Client: A tryptophan sits on one of this target's helices, right beside a glutamate. What does a binder need around that spot? The target is a WGR domain-containing protein, or one domain of it, from a Candidatus Woesearchaeota archaeon: MPLPSASPPHNLLPFVIFTYSIENLSKTDKVRFYYAIKGRDGKSGIVKEWNIQQLGRAVLLVPESHEHDVRAFLEHWKSAFESRRVWTVGQ

The starting nanobody is: DVQLQASGGGSVQAGGSLRLSCVASQNISDFWLLGWYRQVPGSQRERVALILNDRIRYAGSVEGRFTISRDNAKNSIYLQMNNLKPEDSAVYYCRAGDDEFYWGQGTQVTVSS

Folding the sequences together gives this model.
């Protein structure tokens, strides 16, 4: 009877960190970009829909299943961005 | 405020086809997200087919059977549903998004064995 009671489970889940810049966008497009990210209420938009964590200003932790969605979003808004795959303890 | 009007739902036997239409009240070329979601009672809406910045993505359960398309001149998006299965029964919602996200009213699809 294999019991994992002696050690905690090691759950490494795949995410992608995106760092982006919207400095090149107009003031109007910066506002529209922000609303698409978090909605006008700050609690909606793609962050809510795609279970994204904001790790800081312009830094998103994105589940691997939504990597392509976020990449398409940043490309649409012509944001400069970089991405890096990471694994983290999922609990 | 953007209004989306979905239509084309109905009842069909398994193996049949339906085509859903969604008409927007403004130019759909302005939206980077267009698509279809569905919901069965007691569950969250799930994505079915999306056009994201000209790239098309399908849920795995419908790939090869459903086709999303758009007609910018008619401000419309469509979902062609072929080889329908009972598990496709749901209320289908169209969606559009730019800096805000909008939902259409649902249209019921019922697939009987």
């Amino acid at each position: 009877m294999p019991l994992p009671s002696a050690s905690p489970p090691h759950n490494l889940l795949p995410f992608v960190i995106f760092t982006y810049s919207i400095e090149n966008l107009s003031k109007t497009d910066k506002v529209r970009f922000y609303y698409a990210i978090k909605g006008r209420d700050g609690k909606s938009g793609i962050v809510k829909e795609w279970n994204i964590q904001q790790l800081g200003r312009a830094v998103l932790l994105v589940p691997e299943s939504h990597e392509h969605d976020v990449r398409a979003f940043l490309e649409h808004w012509k944001s400069a961005f970089e991405s890096r795959r990471v694994w983290t303890v999922g609990q | 405020d953007v209004q989306l009007q979905a239509s084309g739902g109905g009842s069909v036997q398994a193996g049949g086809s339906l085509r859903l239409s969604c008409v927007a009240s403004q130019n759909i070329s302005d939206f980077w997200l267009l698509g279809w979601y569905r919901q069965v009672p007691g569950s969250q809406r799930e994505r079915v087919a999306l056009i994201l910045n000209d790239r098309i993505r399908y849920a795995g359960s419908v790939e090869g059977r459903f086709t999303i398309s758009r007609d910018n001149a008619k401000n419309s998006i469509y979902l062609q549903m072929n080889n329908l299965k009972p598990e496709d029964s749901a209320v289908y919602y169209c969606r559009a998004g730019d800096d805000e996200f909008y939902w259409g009213q649902g249209t019921q699809v019922t697939v009987s064995s």

Consultant: Every structure and binding effect here is a computer prediction, not a measurement. Numbering runs sequentially along each chain, without an antibody scheme. Edited residues are always the nanobody's, and their partners are the target's.

Client: Take Trp32→Phe/Arg57→Glu/Asp98→Tyr. Trp32, in CDR1, lies against Ile46, Trp50, Phe73 and His76. Arg57, in CDR2, touches His68, and Asp98, in CDR3, forms a salt bridge with the target's Arg32. Is predicted binding unchanged?

Consultant: No, it goes down. The mutant has no reliable placement, so contacts cannot single out a culprit.

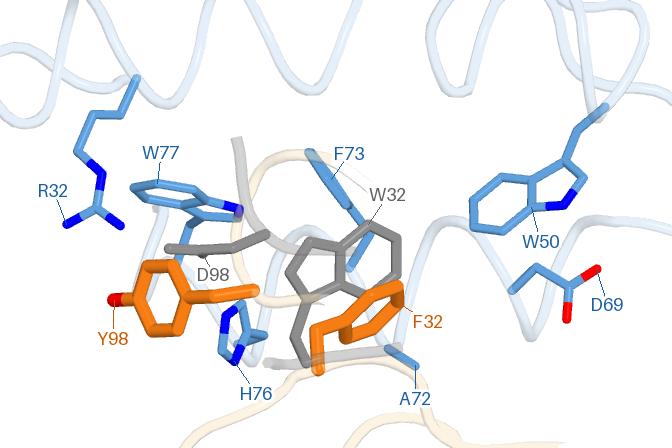
Trp32→Phe and Asp98→Tyr near the target's Arg32, Trp50 and His76, with old side chains gray, new ones orange and target residues blue. Throughout, dashed lines are the polar contacts of just the one model drawn; the text follows the consensus of the predictions, so the two can differ.

Client: From the start again, Trp32→Phe/Arg55→Tyr/Arg57→Glu also replaces a CDR2 arginine paired with Glu75. Is it a predicted improvement?

Consultant: Yes, and it becomes the incumbent. Phe32 fits against Trp50, Ala72, Phe73 and His76, Tyr55 meets His68, and Asp98 gains Trp77. Aromatic packing may outweigh Glu57's unfavorable closeness to Asp69. The two mutants differ only at 55 and 98, implying that Tyr55 helps, Tyr98 hurts, or both.

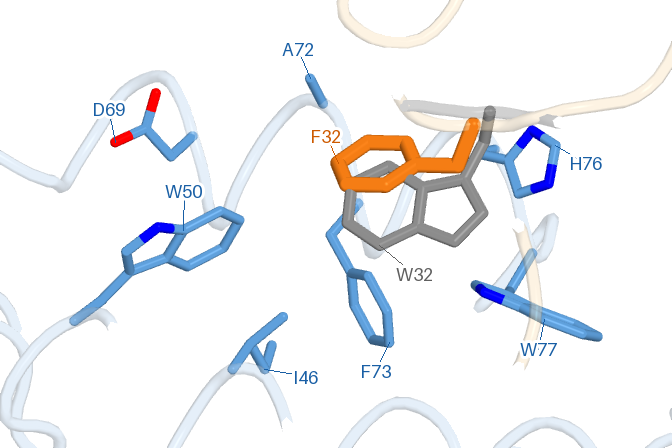
Trp32→Phe amid the target's Trp50, Ala72, Phe73 and His76.

Client: In Asp30→Asn/Leu52→Ile/Asp99→Asn, Asp30 in CDR1 grazes His76, and Leu52 in CDR2 rests on Asp69. Asp99 in CDR3 pairs with Arg32 and contacts Trp77 and Ala36's backbone. True or false: predicted binding weakens.

Consultant: True, greatly. Asn99 keeps the packing and backbone hydrogen bond but loses the salt bridge, Ile52 only brushes Asp69 and Ala72, and Asp98 leaves Trp77. Lost charge and looser packing are both plausible causes.

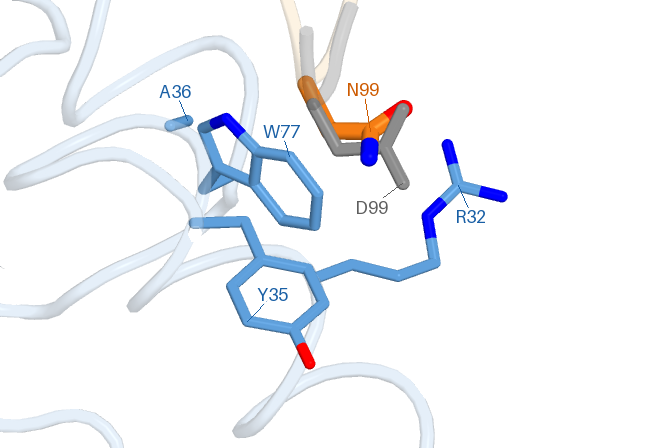
Asp99→Asn beside the target's Arg32, Ala36 and Trp77.

Client: Phe32→Ser/Asn53→Leu changes the ring in the aromatic patch and a CDR2 residue lying on His76. Keep it or drop it?

Consultant: Drop it; predicted binding suffers badly, with no dependable pose. Serine probably leaves the patch unfilled, though Leu53 may contribute.

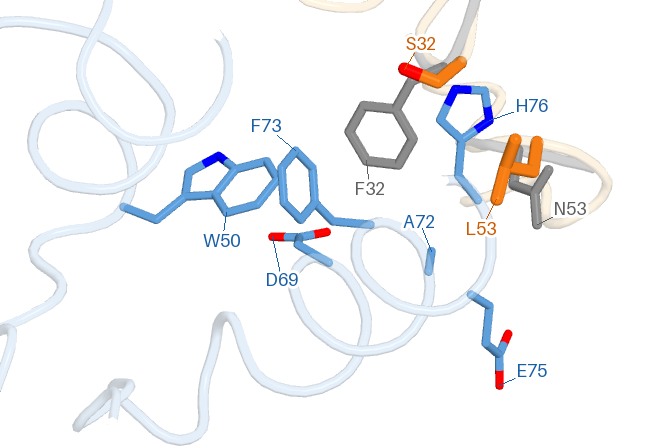
Phe32→Ser/Asn53→Leu laid onto the incumbent's pose, near Trp50, Phe73 and His76.

Client: Would Leu52→Ile/Asn53→Phe, at the neighbors touching Asp69 and His76, be expected to bind better or worse?

Consultant: Much worse, and its placement is uncertain. Branching near the backbone and a bulky ring may fit poorly against this helix.

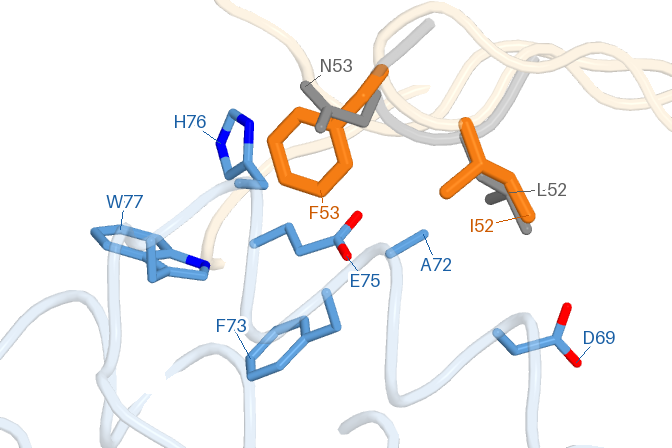
Leu52→Ile/Asn53→Phe overlaid on the incumbent's pose, beside Asp69, Ala72 and His76.

Client: Asp30→Val/Leu52→Ala/Asp98→Thr alters the light His76 contact, the Asp69 contact, and Asp98's links to Arg32, His76 and Trp77. Is the modelled nanobody less sticky?

Consultant: Yes, far less. No trustworthy arrangement emerges. Alanine may be too short to replace leucine, but the edits cannot be separated.

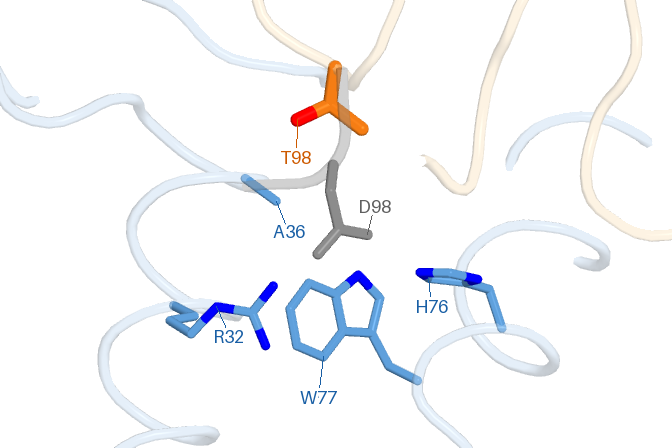
Asp98→Thr placed on the incumbent's pose, near the target's Arg32, His76 and Trp77.

Client: Does Phe32→Ser/Leu52→Val, shrinking the residues on the aromatic patch and Asp69, leave computed binding unchanged?

Consultant: No, it falls sharply, without a settled pose. Both edits remove hydrophobic surface, which presumably costs packing.

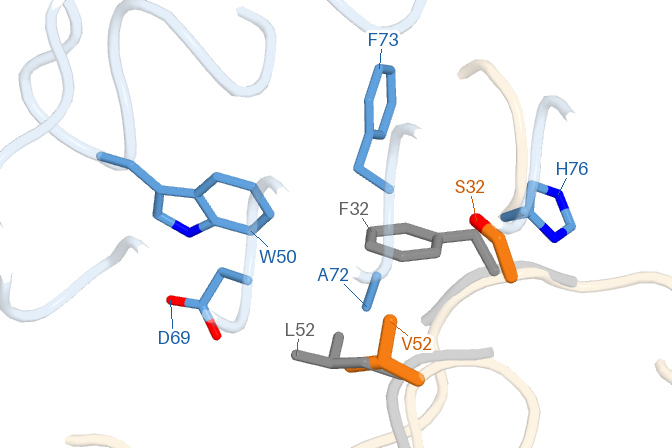
Phe32→Ser/Leu52→Val superimposed on the incumbent's pose, near Trp50, Asp69 and Phe73.

Client: Leu52→Tyr/Glu100→Leu enlarges the Asp69 contact residue and replaces a CDR3 glutamate paired with Arg40. Is that predicted to beat the incumbent?

Consultant: No, it is a large step backward, with no convincing placement. Tyrosine may crowd the helix, or position 100 may prefer an acid.

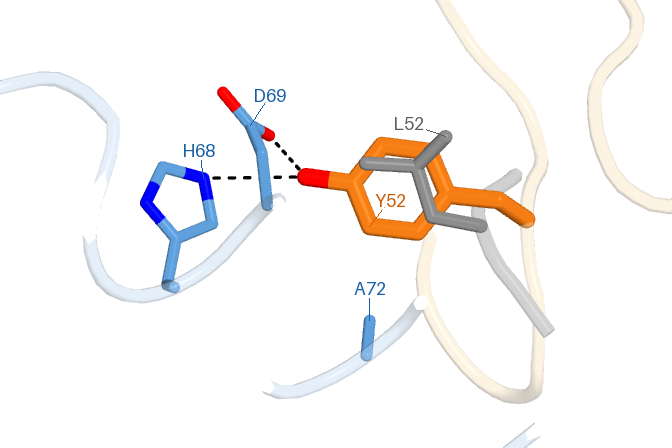
Leu52→Tyr beside the target's His68, Asp69 and Ala72.

Client: Asn53→Arg/Asp98→Glu lengthens two residues touching His76, the second also contacting Arg32 and Trp77. True or false: expected binding is weaker.

Consultant: True, much weaker. Both new residues hydrogen-bond to His76, and Glu98 keeps the salt bridge, though not the Trp77 contact. That hardly explains so large a loss.

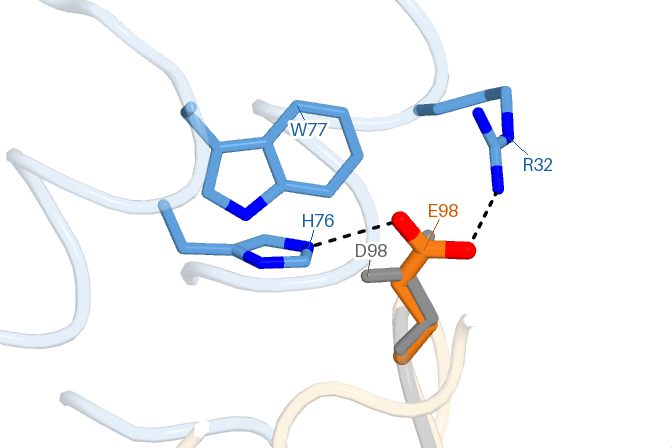
Asp98→Glu with the target's Arg32, His76 and Trp77.

Client: Arg95→Thr/Asp98→Leu replaces CDR3's salt-bridge partners for Glu49 and Arg32. Would you keep it?

Consultant: Drop it; modelled binding suffers heavily, and the pose is unreliable. Threonine cannot balance Glu49's charge, and leucine may suit its polar surroundings poorly.

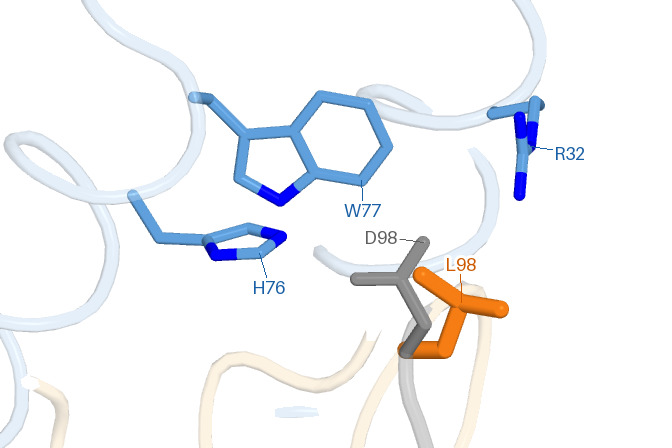
Asp98→Leu near the target's Arg32, His76 and Trp77.

Client: In Phe31→Asn/Leu52→Pro/Tyr55→Phe, Phe31 in CDR1 skims His76, Leu52 touches Asp69, and Tyr55 lies on His68. Better or worse?

Consultant: Far worse, by prediction, with no clear docking position. Proline could distort CDR2, though the other edits remain suspects.

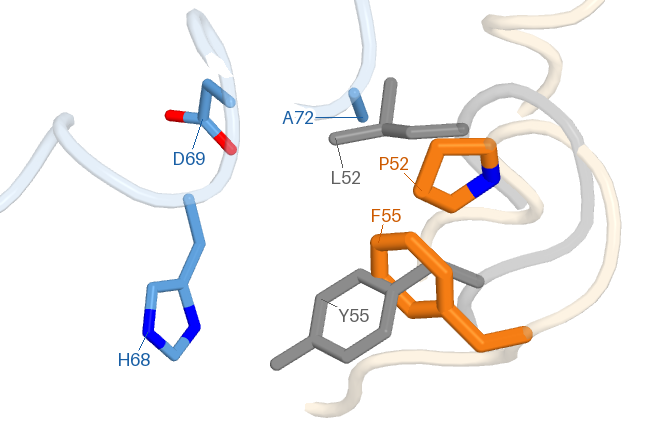
Tyr55→Phe and Leu52→Pro laid onto the incumbent's pose, near His68, Asp69 and Ala72.

Client: With Asp30→Ser/Asp54→Thr, Asp30 only brushes His76, and Asp54 in CDR2 has no lasting partner. Does the nanobody become less sticky?

Consultant: No, it is predicted to be stickier, and this is the new incumbent. Contacts at both positions stay the same, so they don't explain it. Shedding negative charge near an acidic helix might help.

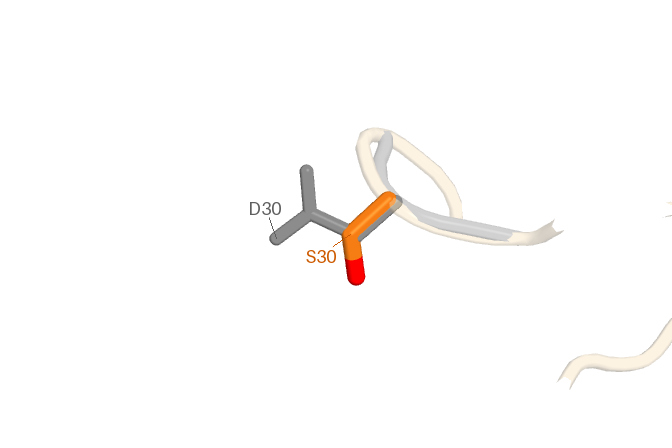
Asp30→Ser, with no target residue close enough to draw.

Client: In this incumbent, Tyr55 touches Ala72 and hydrogen-bonds to Glu75, while Phe101 in CDR3 covers Ala36 and Ile46. Does Tyr55→Arg/Phe101→Leu leave predicted binding unchanged?

Consultant: Yes, roughly, so the incumbent stays. Arg55 forms a salt bridge with Glu75 but approaches the like-charged Arg71, and Leu101 merely grazes Glu49. Gains and losses may cancel.

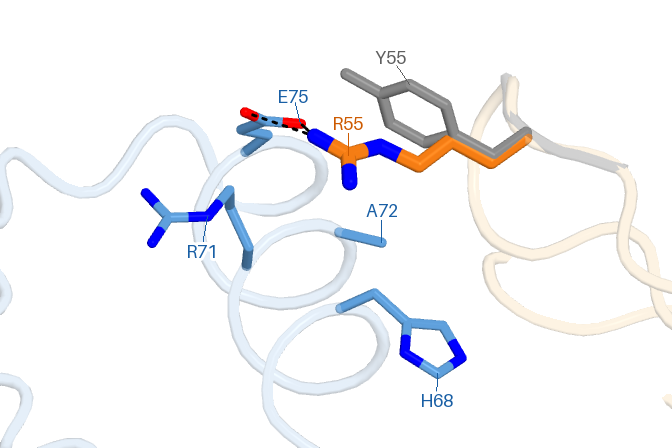
Tyr55→Arg among the target's His68, Arg71, Ala72 and Glu75.

Client: Phe32→Met/Asp98→Gln changes the aromatic patch contact and the links to the target's Arg32, His76 and Trp77. Is it an expected improvement?

Consultant: No, a major setback, lacking a credible pose. Flexible methionine may fill the patch less well than a ring, and glutamine may be too long at 98.

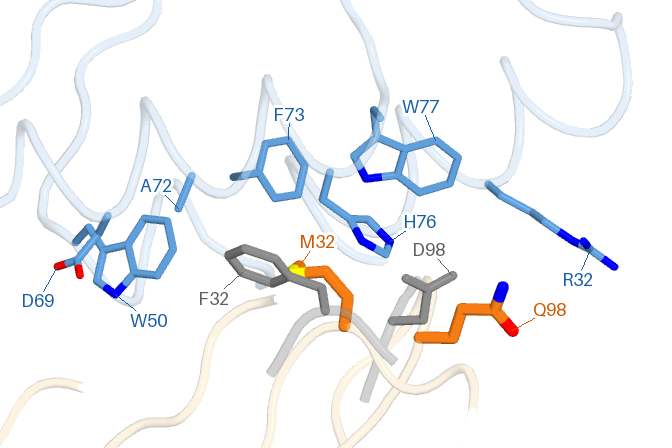
Phe32→Met/Asp98→Gln near the target's Arg32, Trp50, Phe73 and His76.

Client: Phe31→Lys/Phe101→Arg replaces the rings skimming His76 and covering Ala36 and Ile46. True or false: computed binding weakens.

Consultant: True, drastically, and no placement is convincing. A charge probably sits badly on that nonpolar surface, and Phe31 may help shape its own loop.

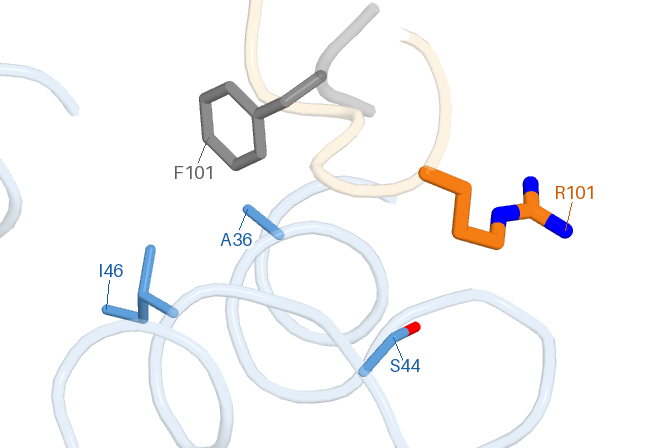
Phe101→Arg overlaid on the incumbent's pose, beside Ala36, Ser44 and Ile46.

Client: Phe31→Ser/Arg95→Asn changes the faint His76 contact and the Glu49 salt bridge. Keep or drop?

Consultant: Drop it; predicted binding is far poorer and the pose uncertain. Either position could be responsible, since both also appear in other losing mutants.

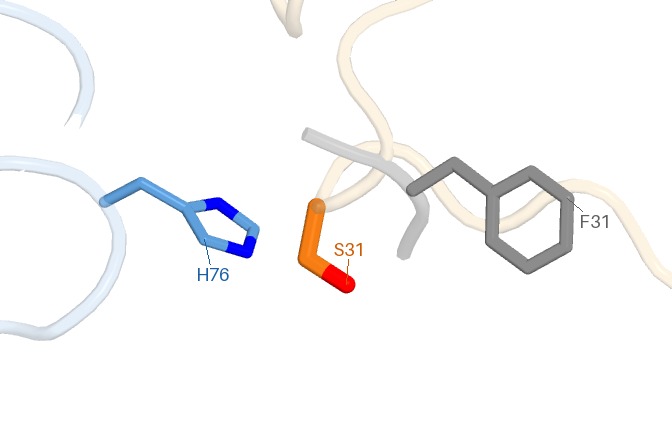
Phe31→Ser placed on the incumbent's pose, near His76.

Client: Asp98→Gly/Glu100→Asp removes the side chain contacting Arg32, His76 and Trp77, and shortens Arg40's partner. Would it bind better or worse?

Consultant: Better, in the prediction, so it takes over. Both salt bridges vanish: Gly98 just brushes His76 and Trp77, and Asp100 grazes Arg32. Elsewhere, the nanobody's Arg47 gains His66, Leu52 gains His68, and Asn53 trades His76 for a hydrogen bond to Glu75, while Asp99 and Phe101 leave Ala36. Glycine may let CDR3 settle differently, though neither edit is isolated.

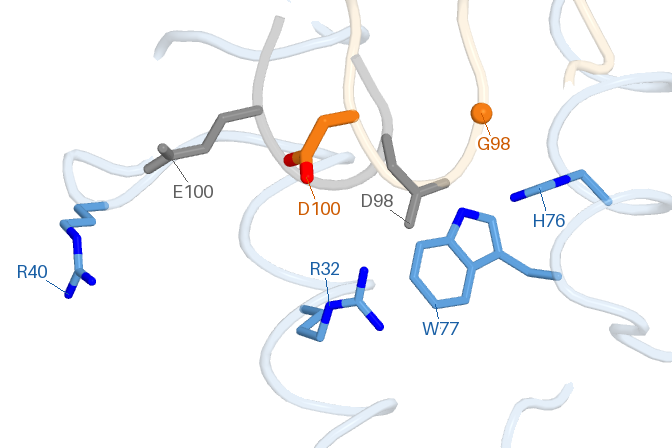
Asp98→Gly/Glu100→Asp with the target's Arg32, Arg40, His76 and Trp77.

Client: Which design is best overall?

Consultant: This one, carrying Asp30→Ser/Trp32→Phe/Asp54→Thr/Arg55→Tyr/Arg57→Glu/Asp98→Gly/Glu100→Asp. It is predicted to bind far better than the start, with a confidently modelled interface: DVQLQASGGGSVQAGGSLRLSCVASQNISSFFLLGWYRQVPGSQRERVALILNTYIEYAGSVEGRFTISRDNAKNSIYLQMNNLKPEDSAVYYCRAGGDDFYWGQGTQVTVSS

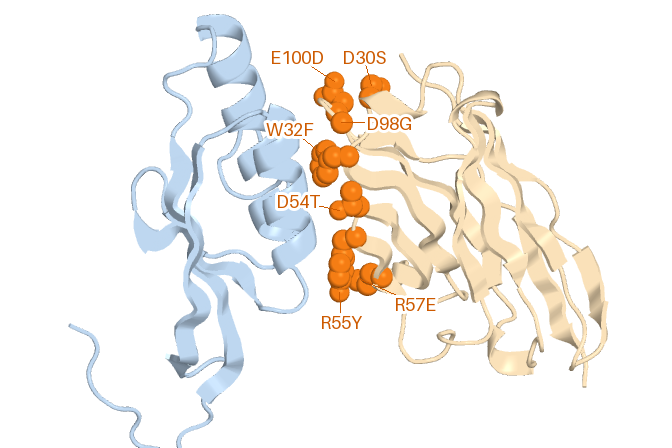
The whole final complex, with the target pale blue, the nanobody pale orange and side chains differing from the start as orange spheres.

Client: So what does this target want?

Consultant: The predictions favor an aromatic ring at nanobody position 32, against Trp50, Ala72, Phe73 and His76, and a hydrophobic residue at 101, where phenylalanine covers Ile46 and Trp50. Along the helix, they favor Leu52 against His68 and Asp69, a compact polar Asn53 for Glu75, and tyrosine or possibly arginine at 55. Around these, the nanobody's Arg47 pairs with Asp69, Arg95 with Glu49, and Asp99 with the target's Arg32. Small neutral residues suit 30 and 54, and glycine suits 98 alongside Asp100.

They argue against replacing Phe31 or Leu52, a nonaromatic residue at 32, larger side chains at 53 or 98, a positive charge at 101, and neutralizing Arg95 or Asp99. Every mutant combines edits, so each single-position preference remains an inference.